# Single-residue changes in an antibody Fv against a DUF982 protein

The target was a DUF982 domain-containing protein from Nitrobacteraceae.

Target sequence: MAWSDRFSDPIQIPNGDRIETLRDAGAYIARLPNCEYKTDAWRTATHLLIEAAEGAVSVELARFAILQAFAVEREKETLAL

Starting Fv, numbered sequentially along each chain: VH: QVQLQESGPGLVKPSETLSLTCTVSGFSISGEIWHWVRQAPGKGLEWLGVIGSNGRTEYNTPFTSRLTISVDTSKNQFSLKLSSVTAADTAVYYCARTESSTFAHWGQGTLVTVSS VL: EIVLTQSPDFQSVTPKEKVTITCRASQSVDTSLHWYQQKPDQSPKLLIKHASTLQSGIPSRFSGSGSGTDFTLTINSLEAEDAATYYCQQSRDSPRTFGQGTKLEIK

Computed backbone of the complex, before any changes:
Amino acid sequence: MAWSDRFSDPIQIPNGDRIETLRDAGAYIARLPNCEYKTDAWRTATHLLIEAAEGAVSVELARFAILQAFAVEREKETLAL
Amino acid sequence: QVQLQESGPGLVKPSETLSLTCTVSGFSISGEIWHWVRQAPGKGLEWLGVIGSNGRTEYNTPFTSRLTISVDTSKNQFSLKLSSVTAADTAVYYCARTESSTFAHWGQGTLVTVSS
Amino acid sequence: EIVLTQSPDFQSVTPKEKVTITCRASQSVDTSLHWYQQKPDQSPKLLIKHASTLQSGIPSRFSGSGSGTDFTLTINSLEAEDAATYYCQQSRDSPRTFGQGTKLEIK
């Protein structure tokens, strides 16, 4: 069980907290509203996070997927303005 | 029903680039992760790499310098390019999707022969 | 990378007999060990997931057991259609790896 595994670099949440472990990432995703976690970017990140926690893919692949999900949300907010 | 189908040239010359496409039907590739696996004739199975629909990849170590996996969500396709091929790259190539970390869904497979 | 070694490489078997195939991992894979069946000119078919869970649609004569490094696939009453090559596969560590395969033929 690798949920305690750490990202090589913590992921900065917009509210100032940091995601340091795979477990931290799972907790963050679990608190997302349905309209966010059902997006393609967050669904992909969730698949990769679970596989990384099982060891089947690298922690870095999961990290990139989470960062990309945040980037997609930022782009969506910009276009809505 | 989810269907995966590999396509591409069945014969590639040594030193050239092997190029394959997996077309997914009955299911959207967006929000999912996708794999390539190969099997040399009479041999076992070898995992090549994975791509998320976000374009991020992870490759099996021997292939990191030669392998490119890409995704085109508008066509519901993902692709494989393997450069500088030799006879050792002759194999049946499968695309696949994992479910609960297992390969529950496979394409039909396509044989690629590397020969002069 | 985790090496999976299957035993035997080949077995000629009589219908209705019990068949046992083993898979040994070079390091612990916990229960992240899966079994596939592959018939000639076909893609692999998932049989057993996570060491012992039967995939939907697979006959109950197939079963799996083990954890850590030693795993077993059992076919309790072999049928002619079970002639195939069987592979174990681990998903505990990247890269995913497969055993070398066990070919079963009918006598």

All structures and binding outcomes here were predicted computationally, not measured.

## Candidate 1: VH Asn54His

In CDR-H2, VH Asn54 rested against target Gln68. Replacing it with histidine was predicted to impair binding, so the starting design remained the current lead. The candidate could not be placed reliably on the target. The imidazole ring may have been too bulky for this position, but no contacts were available to confirm that.

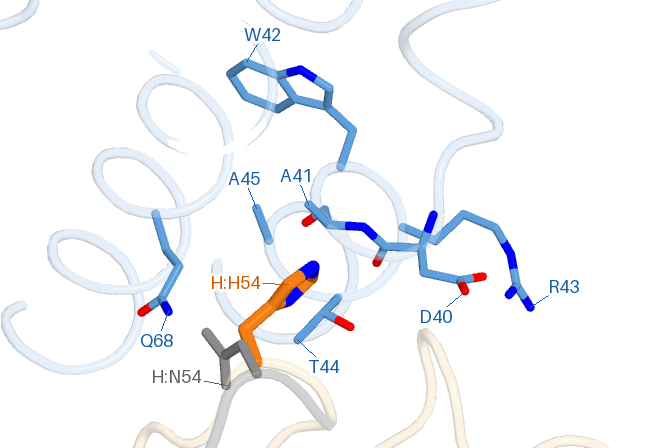
VH Asn54His overlaid on the lead's pose near target Thr44 and Gln68, with the old side chain gray, the new one orange and target residues blue. Here and below, any dashes link polar atoms that lie close in one sampled model; only those that persist from model to model count as bonds in the text.

## Candidate 2: VH Arg56Gln

VH Arg56, also in CDR-H2, lay against target Phe64. With glutamine there, the candidate was expected to be a stronger binder and became the current lead. Glutamine kept the Phe64 contact, and VH Asn54 gained packing against target Thr44. A shorter, uncharged side chain was perhaps easier to accommodate beside the aromatic ring.

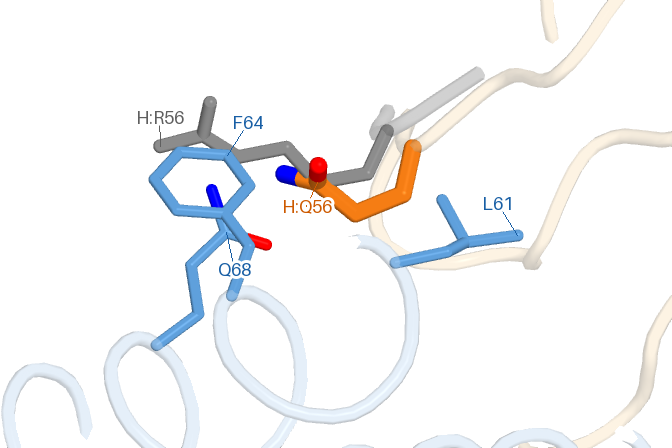
VH Arg56Gln with target Leu61, Phe64 and Gln68.

## Candidate 3: VH Glu32Tyr

In CDR-H1, VH Glu32 formed a salt bridge with target Arg43 and a hydrogen bond with target His47. The change to tyrosine was computed to be unfavorable and was dropped. Tyrosine packed against both residues and hydrogen-bonded to Arg43, while its backbone bonded to target Thr44. These contacts apparently could not make up for the lost charge pairing.

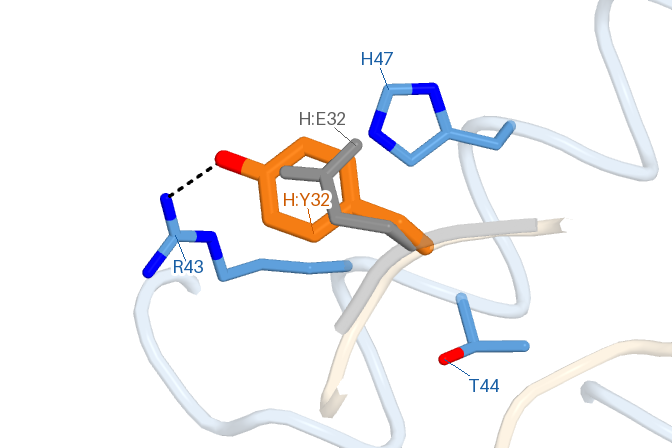
VH Glu32Tyr with target Arg43, Thr44 and His47.

## Candidate 4: VH Gln56Gly

VH Gln56, which leaned on target Phe64, was changed to glycine. This was predicted to improve binding, and the candidate became the current lead. Gly56 only grazed target Leu61 and Phe64, so the contacts did not explain the gain. The progression from arginine to glutamine to glycine suggested that a long side chain cost more here than its packing returned, or that glycine let the loop relax.

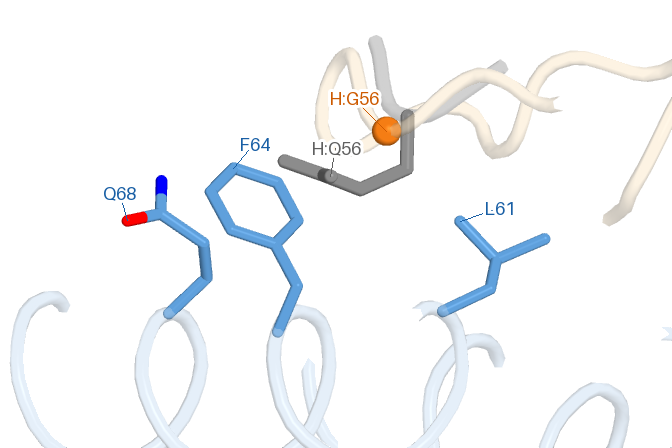
VH Gln56Gly beside target Leu61, Phe64 and Gln68.

## Candidate 5: VH Gly31Tyr

VH Gly31 in CDR-H1 lightly brushed target Asp40, Arg43, Thr44 and His47. With tyrosine in its place, the candidate was expected to be a much weaker binder, and the current lead stood. No dependable bound structure emerged. Since even glycine reached the target helix, there was probably little room for an aromatic ring.

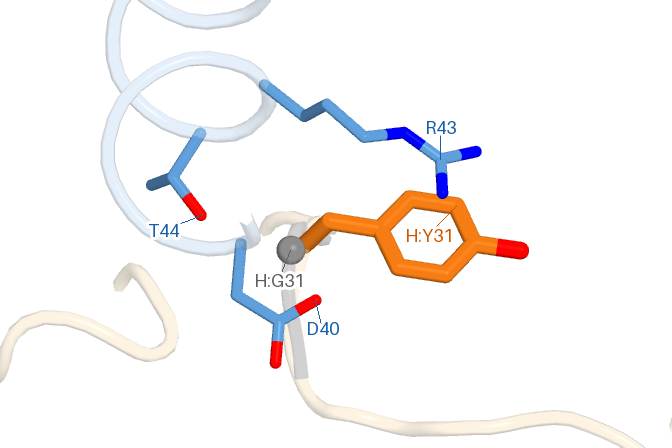
VH Gly31Tyr with target Asp40, Arg43 and Thr44.

## Candidate 6: VH Thr98Ser

In CDR-H3, VH Thr98 hydrogen-bonded to target Glu51. The change to serine was computed to be favorable and joined VH Gly56 in the current lead.

Serine preserved that bond, and its neighbors became more engaged. VH Glu99 packed against target His47, VH Ser100 hydrogen-bonded to target Glu54, and the backbone of VH Ser101 bonded to target Glu51. Removing threonine's methyl group while keeping the hydroxyl likely let the loop settle against the helix.

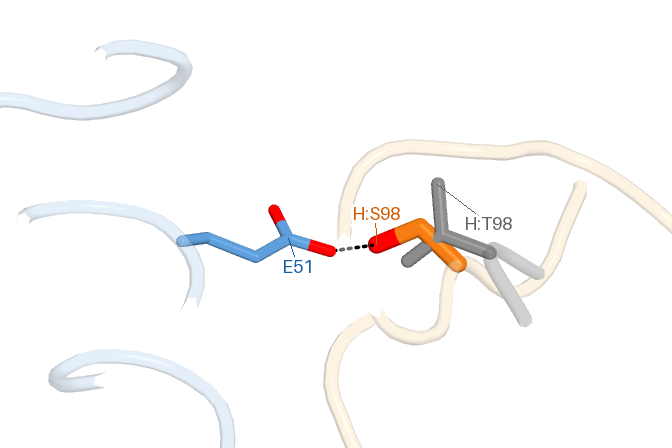
VH Thr98Ser beside target Glu51.

## Candidate 7: VL Asp93Arg

VL Asp93 in CDR-L3 made only glancing contact with target Gly55. Reversing its charge with arginine was predicted to leave binding about the same, and the change was not kept. Arginine skimmed Gly55 just as lightly, suggesting that neither charge had a close partner on the target.

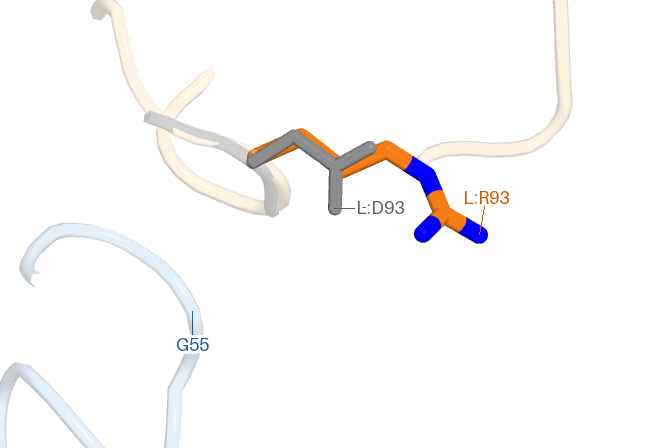
VL Asp93Arg near target Gly55.

## Candidate 8: VH Asn54Gly

In the current lead, VH Asn54 sat against target Thr44 and Phe64. Changing it to glycine was computed to be roughly neutral, so asparagine stayed. The glycine backbone hydrogen-bonded to target Gln68, while the old packing and the bond from VH Ser100 to target Glu54 disappeared. Gains and losses may have cancelled. Given the histidine result, the position seemed to tolerate shrinking better than growth.

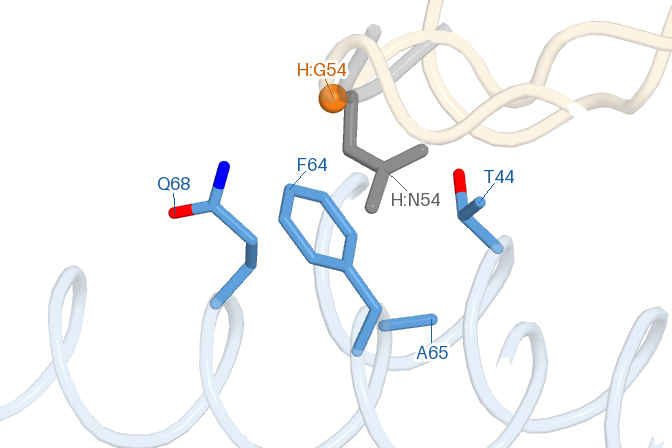
VH Asn54Gly with target Thr44, Phe64, Ala65 and Gln68.

## Candidate 9: VH Ile33Ala

VH Ile33 in CDR-H1 nestled against target His47, Leu48 and Glu51. Trimming it to alanine was predicted to impair binding, and isoleucine was retained. Alanine reached only His47, and the CDR-H3 contacts that had arrived with VH Thr98Ser were lost. Isoleucine probably both covered this patch of helix and supported the fit of the neighboring loop.

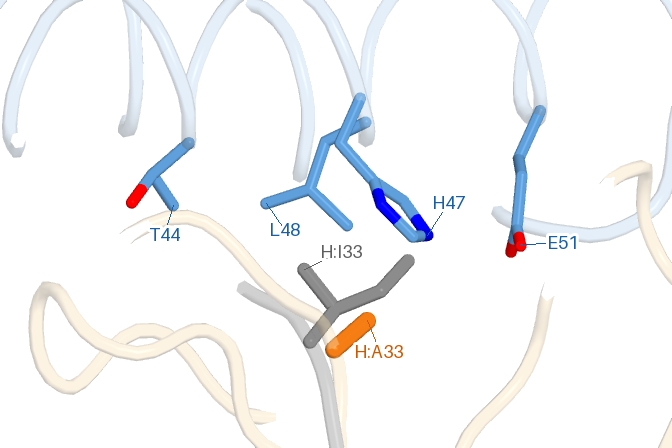
VH Ile33Ala with target Thr44, His47, Leu48 and Glu51.

## Candidate 10: VH Gly31Tyr in the Ser98 background

Tyrosine again replaced VH Gly31, which still skimmed target Asp40, Arg43, Thr44 and His47 now that the lead carried VH Ser98. The change was computed to be strongly unfavorable and was discarded.

This time a bound structure was obtained, with tyrosine packed against Asp40 and Arg43 and its backbone bonded to His47. However, VH Glu32 lost its salt bridge to target Arg43, VH Glu58 lost a hydrogen bond to target Ser58, and VH Glu99 came away from target His47. Losses across all the VH loops suggested that the added bulk shifted the antibody's seating.

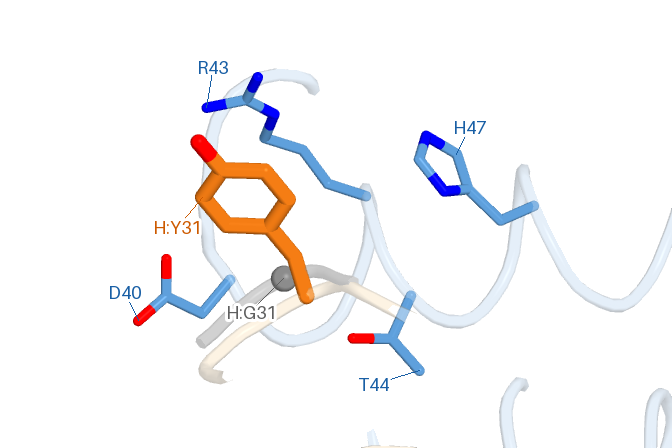
VH Gly31Tyr beside target Asp40, Arg43, Thr44 and His47.

## Candidate 11: VH Ser98His

VH Ser98, hydrogen-bonded to target Glu51, was changed to histidine. The candidate was expected to be a far weaker binder, so serine stayed. Its placement on the target was too uncertain to assign contacts. Histidine can also donate a hydrogen bond, but its ring probably did not fit a site where serine had already outperformed the slightly larger threonine.

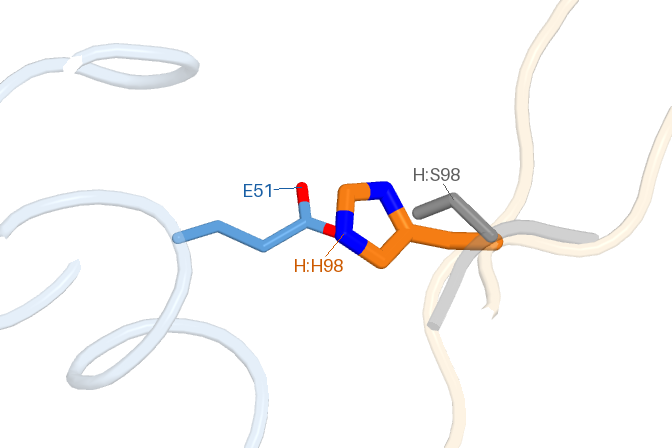
VH Ser98His overlaid on the lead's pose beside target Glu51.

## Candidate 12: VH Ile33Met

Methionine replaced VH Ile33, which contacted target His47, Leu48 and Glu51. This was predicted to impair binding severely, and the current lead was unchanged.

Methionine touched the same residues, but VH Glu32 and Glu99 lost their respective hydrogen bond and packing with target His47, and VH Ser100 lost its bond to target Glu54. Together with alanine, this implied that hydrophobic character alone was insufficient. Isoleucine's compact, branched shape likely kept the surrounding contacts aligned.

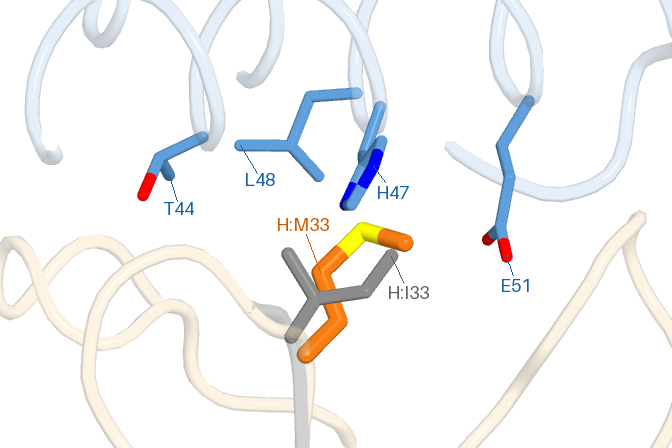
VH Ile33Met against target Thr44, His47, Leu48 and Glu51.

## Candidate 13: VH Ser100Lys

VH Ser100 in CDR-H3 hydrogen-bonded to target Glu54. With lysine there, the candidate was expected to bind about as well as the current lead and did not replace it. Lysine formed no salt bridge, merely brushing target Ile50, Glu51 and Glu54. Instead, VL Ser32 and VL His50 hydrogen-bonded to Glu54, with Ser32 also packing against it, which may have offset the lost bond.

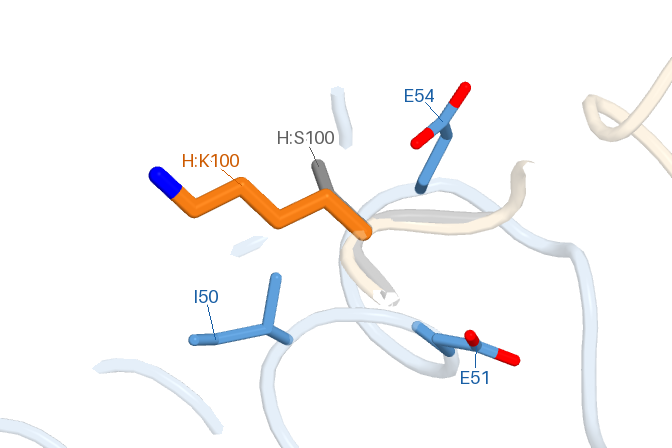
VH Ser100Lys with target Ile50, Glu51 and Glu54.

## Candidate 14: VH Gly31Val

Valine was placed at VH Gly31, which lay just within reach of target Asp40, Arg43, Thr44 and His47. The change was computed to be highly unfavorable and was not carried forward.

Valine packed against Asp40 and Arg43 and made backbone hydrogen bonds to Thr44 and His47, while VH Ser30 traded its packing on Asp40 for a hydrogen bond. As with tyrosine, VH Glu32 lost its salt bridge to target Arg43, and VH Glu58 lost a bond to target Ser58. Even a modest side chain seemed to gain local contacts at the expense of more valuable ones.

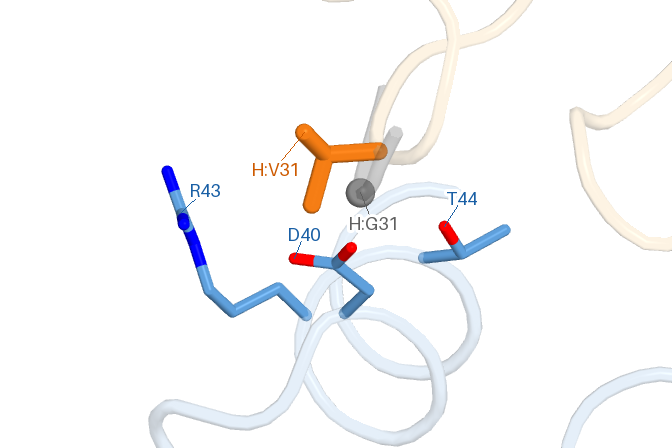
VH Gly31Val with target Asp40, Arg43 and Thr44.

## Candidate 15: VL Ser94Tyr

In CDR-L3, VL Ser94 shared a main-chain hydrogen bond with target Gly55. Substituting tyrosine was predicted to impair binding greatly, so serine remained. The modelling gave no trustworthy complex, leaving the cause uncertain. A bond between backbones requires the chains to approach closely, which a large ring may have prevented.

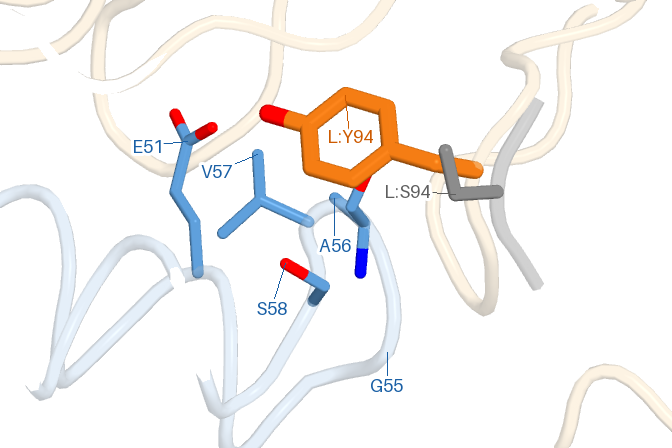
VL Ser94Tyr overlaid on the lead's pose near target Glu51, Gly55, Ala56, Val57 and Ser58.

## Candidate 16: VH Ser101Ala

VH Ser101 hydrogen-bonded to target Glu54 through its side chain and to target Glu51 through its backbone. The change to alanine was computed to make little difference and was not adopted.

Alanine kept the backbone bond and packed against Glu51. Target Glu54 lost its bonds to VH positions 100 and 101 but was picked up by VL Ser32 and VL His50. As with VH Ser100Lys, this glutamate appeared able to switch partners at little cost.

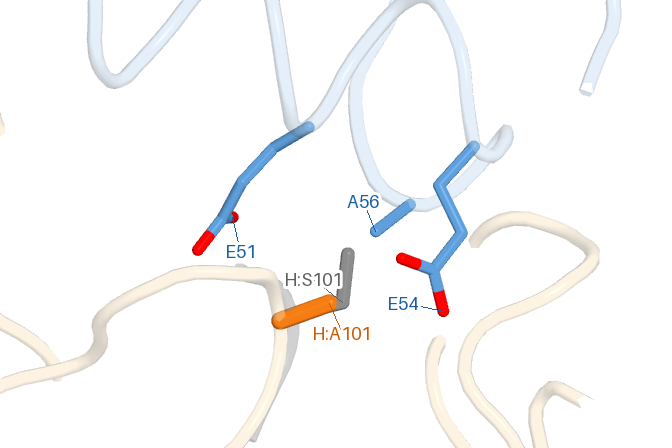
VH Ser101Ala with target Glu51, Glu54 and Ala56.

## Candidate 17: VH Gly31Asn

VH Gly31, in faint contact with target Asp40, Arg43, Thr44 and His47, was changed to asparagine. This candidate was expected to be a much weaker binder, and glycine was kept. No reliable binding arrangement was found. Aromatic, branched and small polar replacements had all fared similarly, pointing to a lack of space or a backbone shape that only glycine readily adopts.

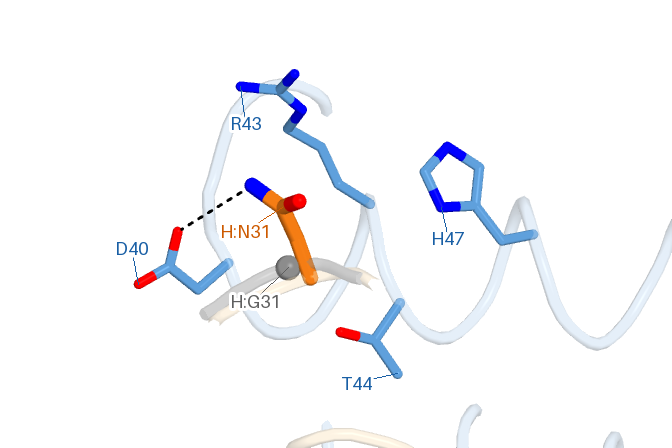
VH Gly31Asn with target Asp40, Arg43, Thr44 and His47.

## The final lead: VH Arg56Gly and Thr98Ser

The best design overall was candidate 6, which carried VH Arg56Gly, reached by way of glutamine, and VH Thr98Ser, with VL unchanged. It was expected to be a far stronger binder than the starting Fv, and its interface was modelled with confidence.

Final Fv: VH: QVQLQESGPGLVKPSETLSLTCTVSGFSISGEIWHWVRQAPGKGLEWLGVIGSNGGTEYNTPFTSRLTISVDTSKNQFSLKLSSVTAADTAVYYCARSESSTFAHWGQGTLVTVSS VL: EIVLTQSPDFQSVTPKEKVTITCRASQSVDTSLHWYQQKPDQSPKLLIKHASTLQSGIPSRFSGSGSGTDFTLTINSLEAEDAATYYCQQSRDSPRTFGQGTKLEIK

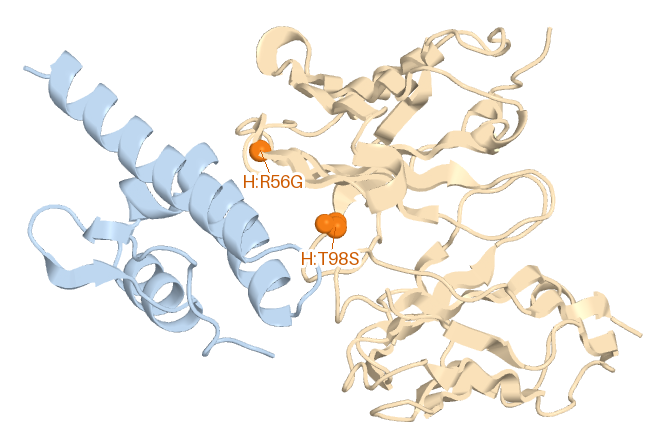
The whole final complex, with the target pale blue, the binder pale orange and the changes VH Arg56Gly and Thr98Ser marked by orange spheres.

## What the predictions favored against this target

The predictions favored a close fit along the target helix running through Asp40 to Glu54. In CDR-H1, that meant glycine at VH 31, glutamate at VH 32 to pair with target Arg43, and isoleucine at VH 33 against target His47, Leu48 and Glu51. In CDR-H3, the small hydroxyl side chain of VH Ser98 suited target Glu51. Beyond that helix, glycine did best at VH 56 beside target Phe64, and serine was preferred to tyrosine at VL 94, whose backbone bonded to target Gly55.

The final model also retained the salt bridge from VL Arg96 to target Glu51 and hydrogen bonds from VH Ser53 to target Thr44 and VH Glu58 to target Ser58, although these positions were never varied. VL 93, VH 100 and VH 101 each tolerated the one replacement tried, and VH 54 accepted glycine.

The predictions argued against adding a side chain at VH 31, giving up the charge pair at VH 32, reshaping VH Ile33, or placing rings at VH 54, VH 98 or VL 94. Overall, they favored small residues where the loops approached the target closely, with the existing salt bridges and isoleucine packing left intact.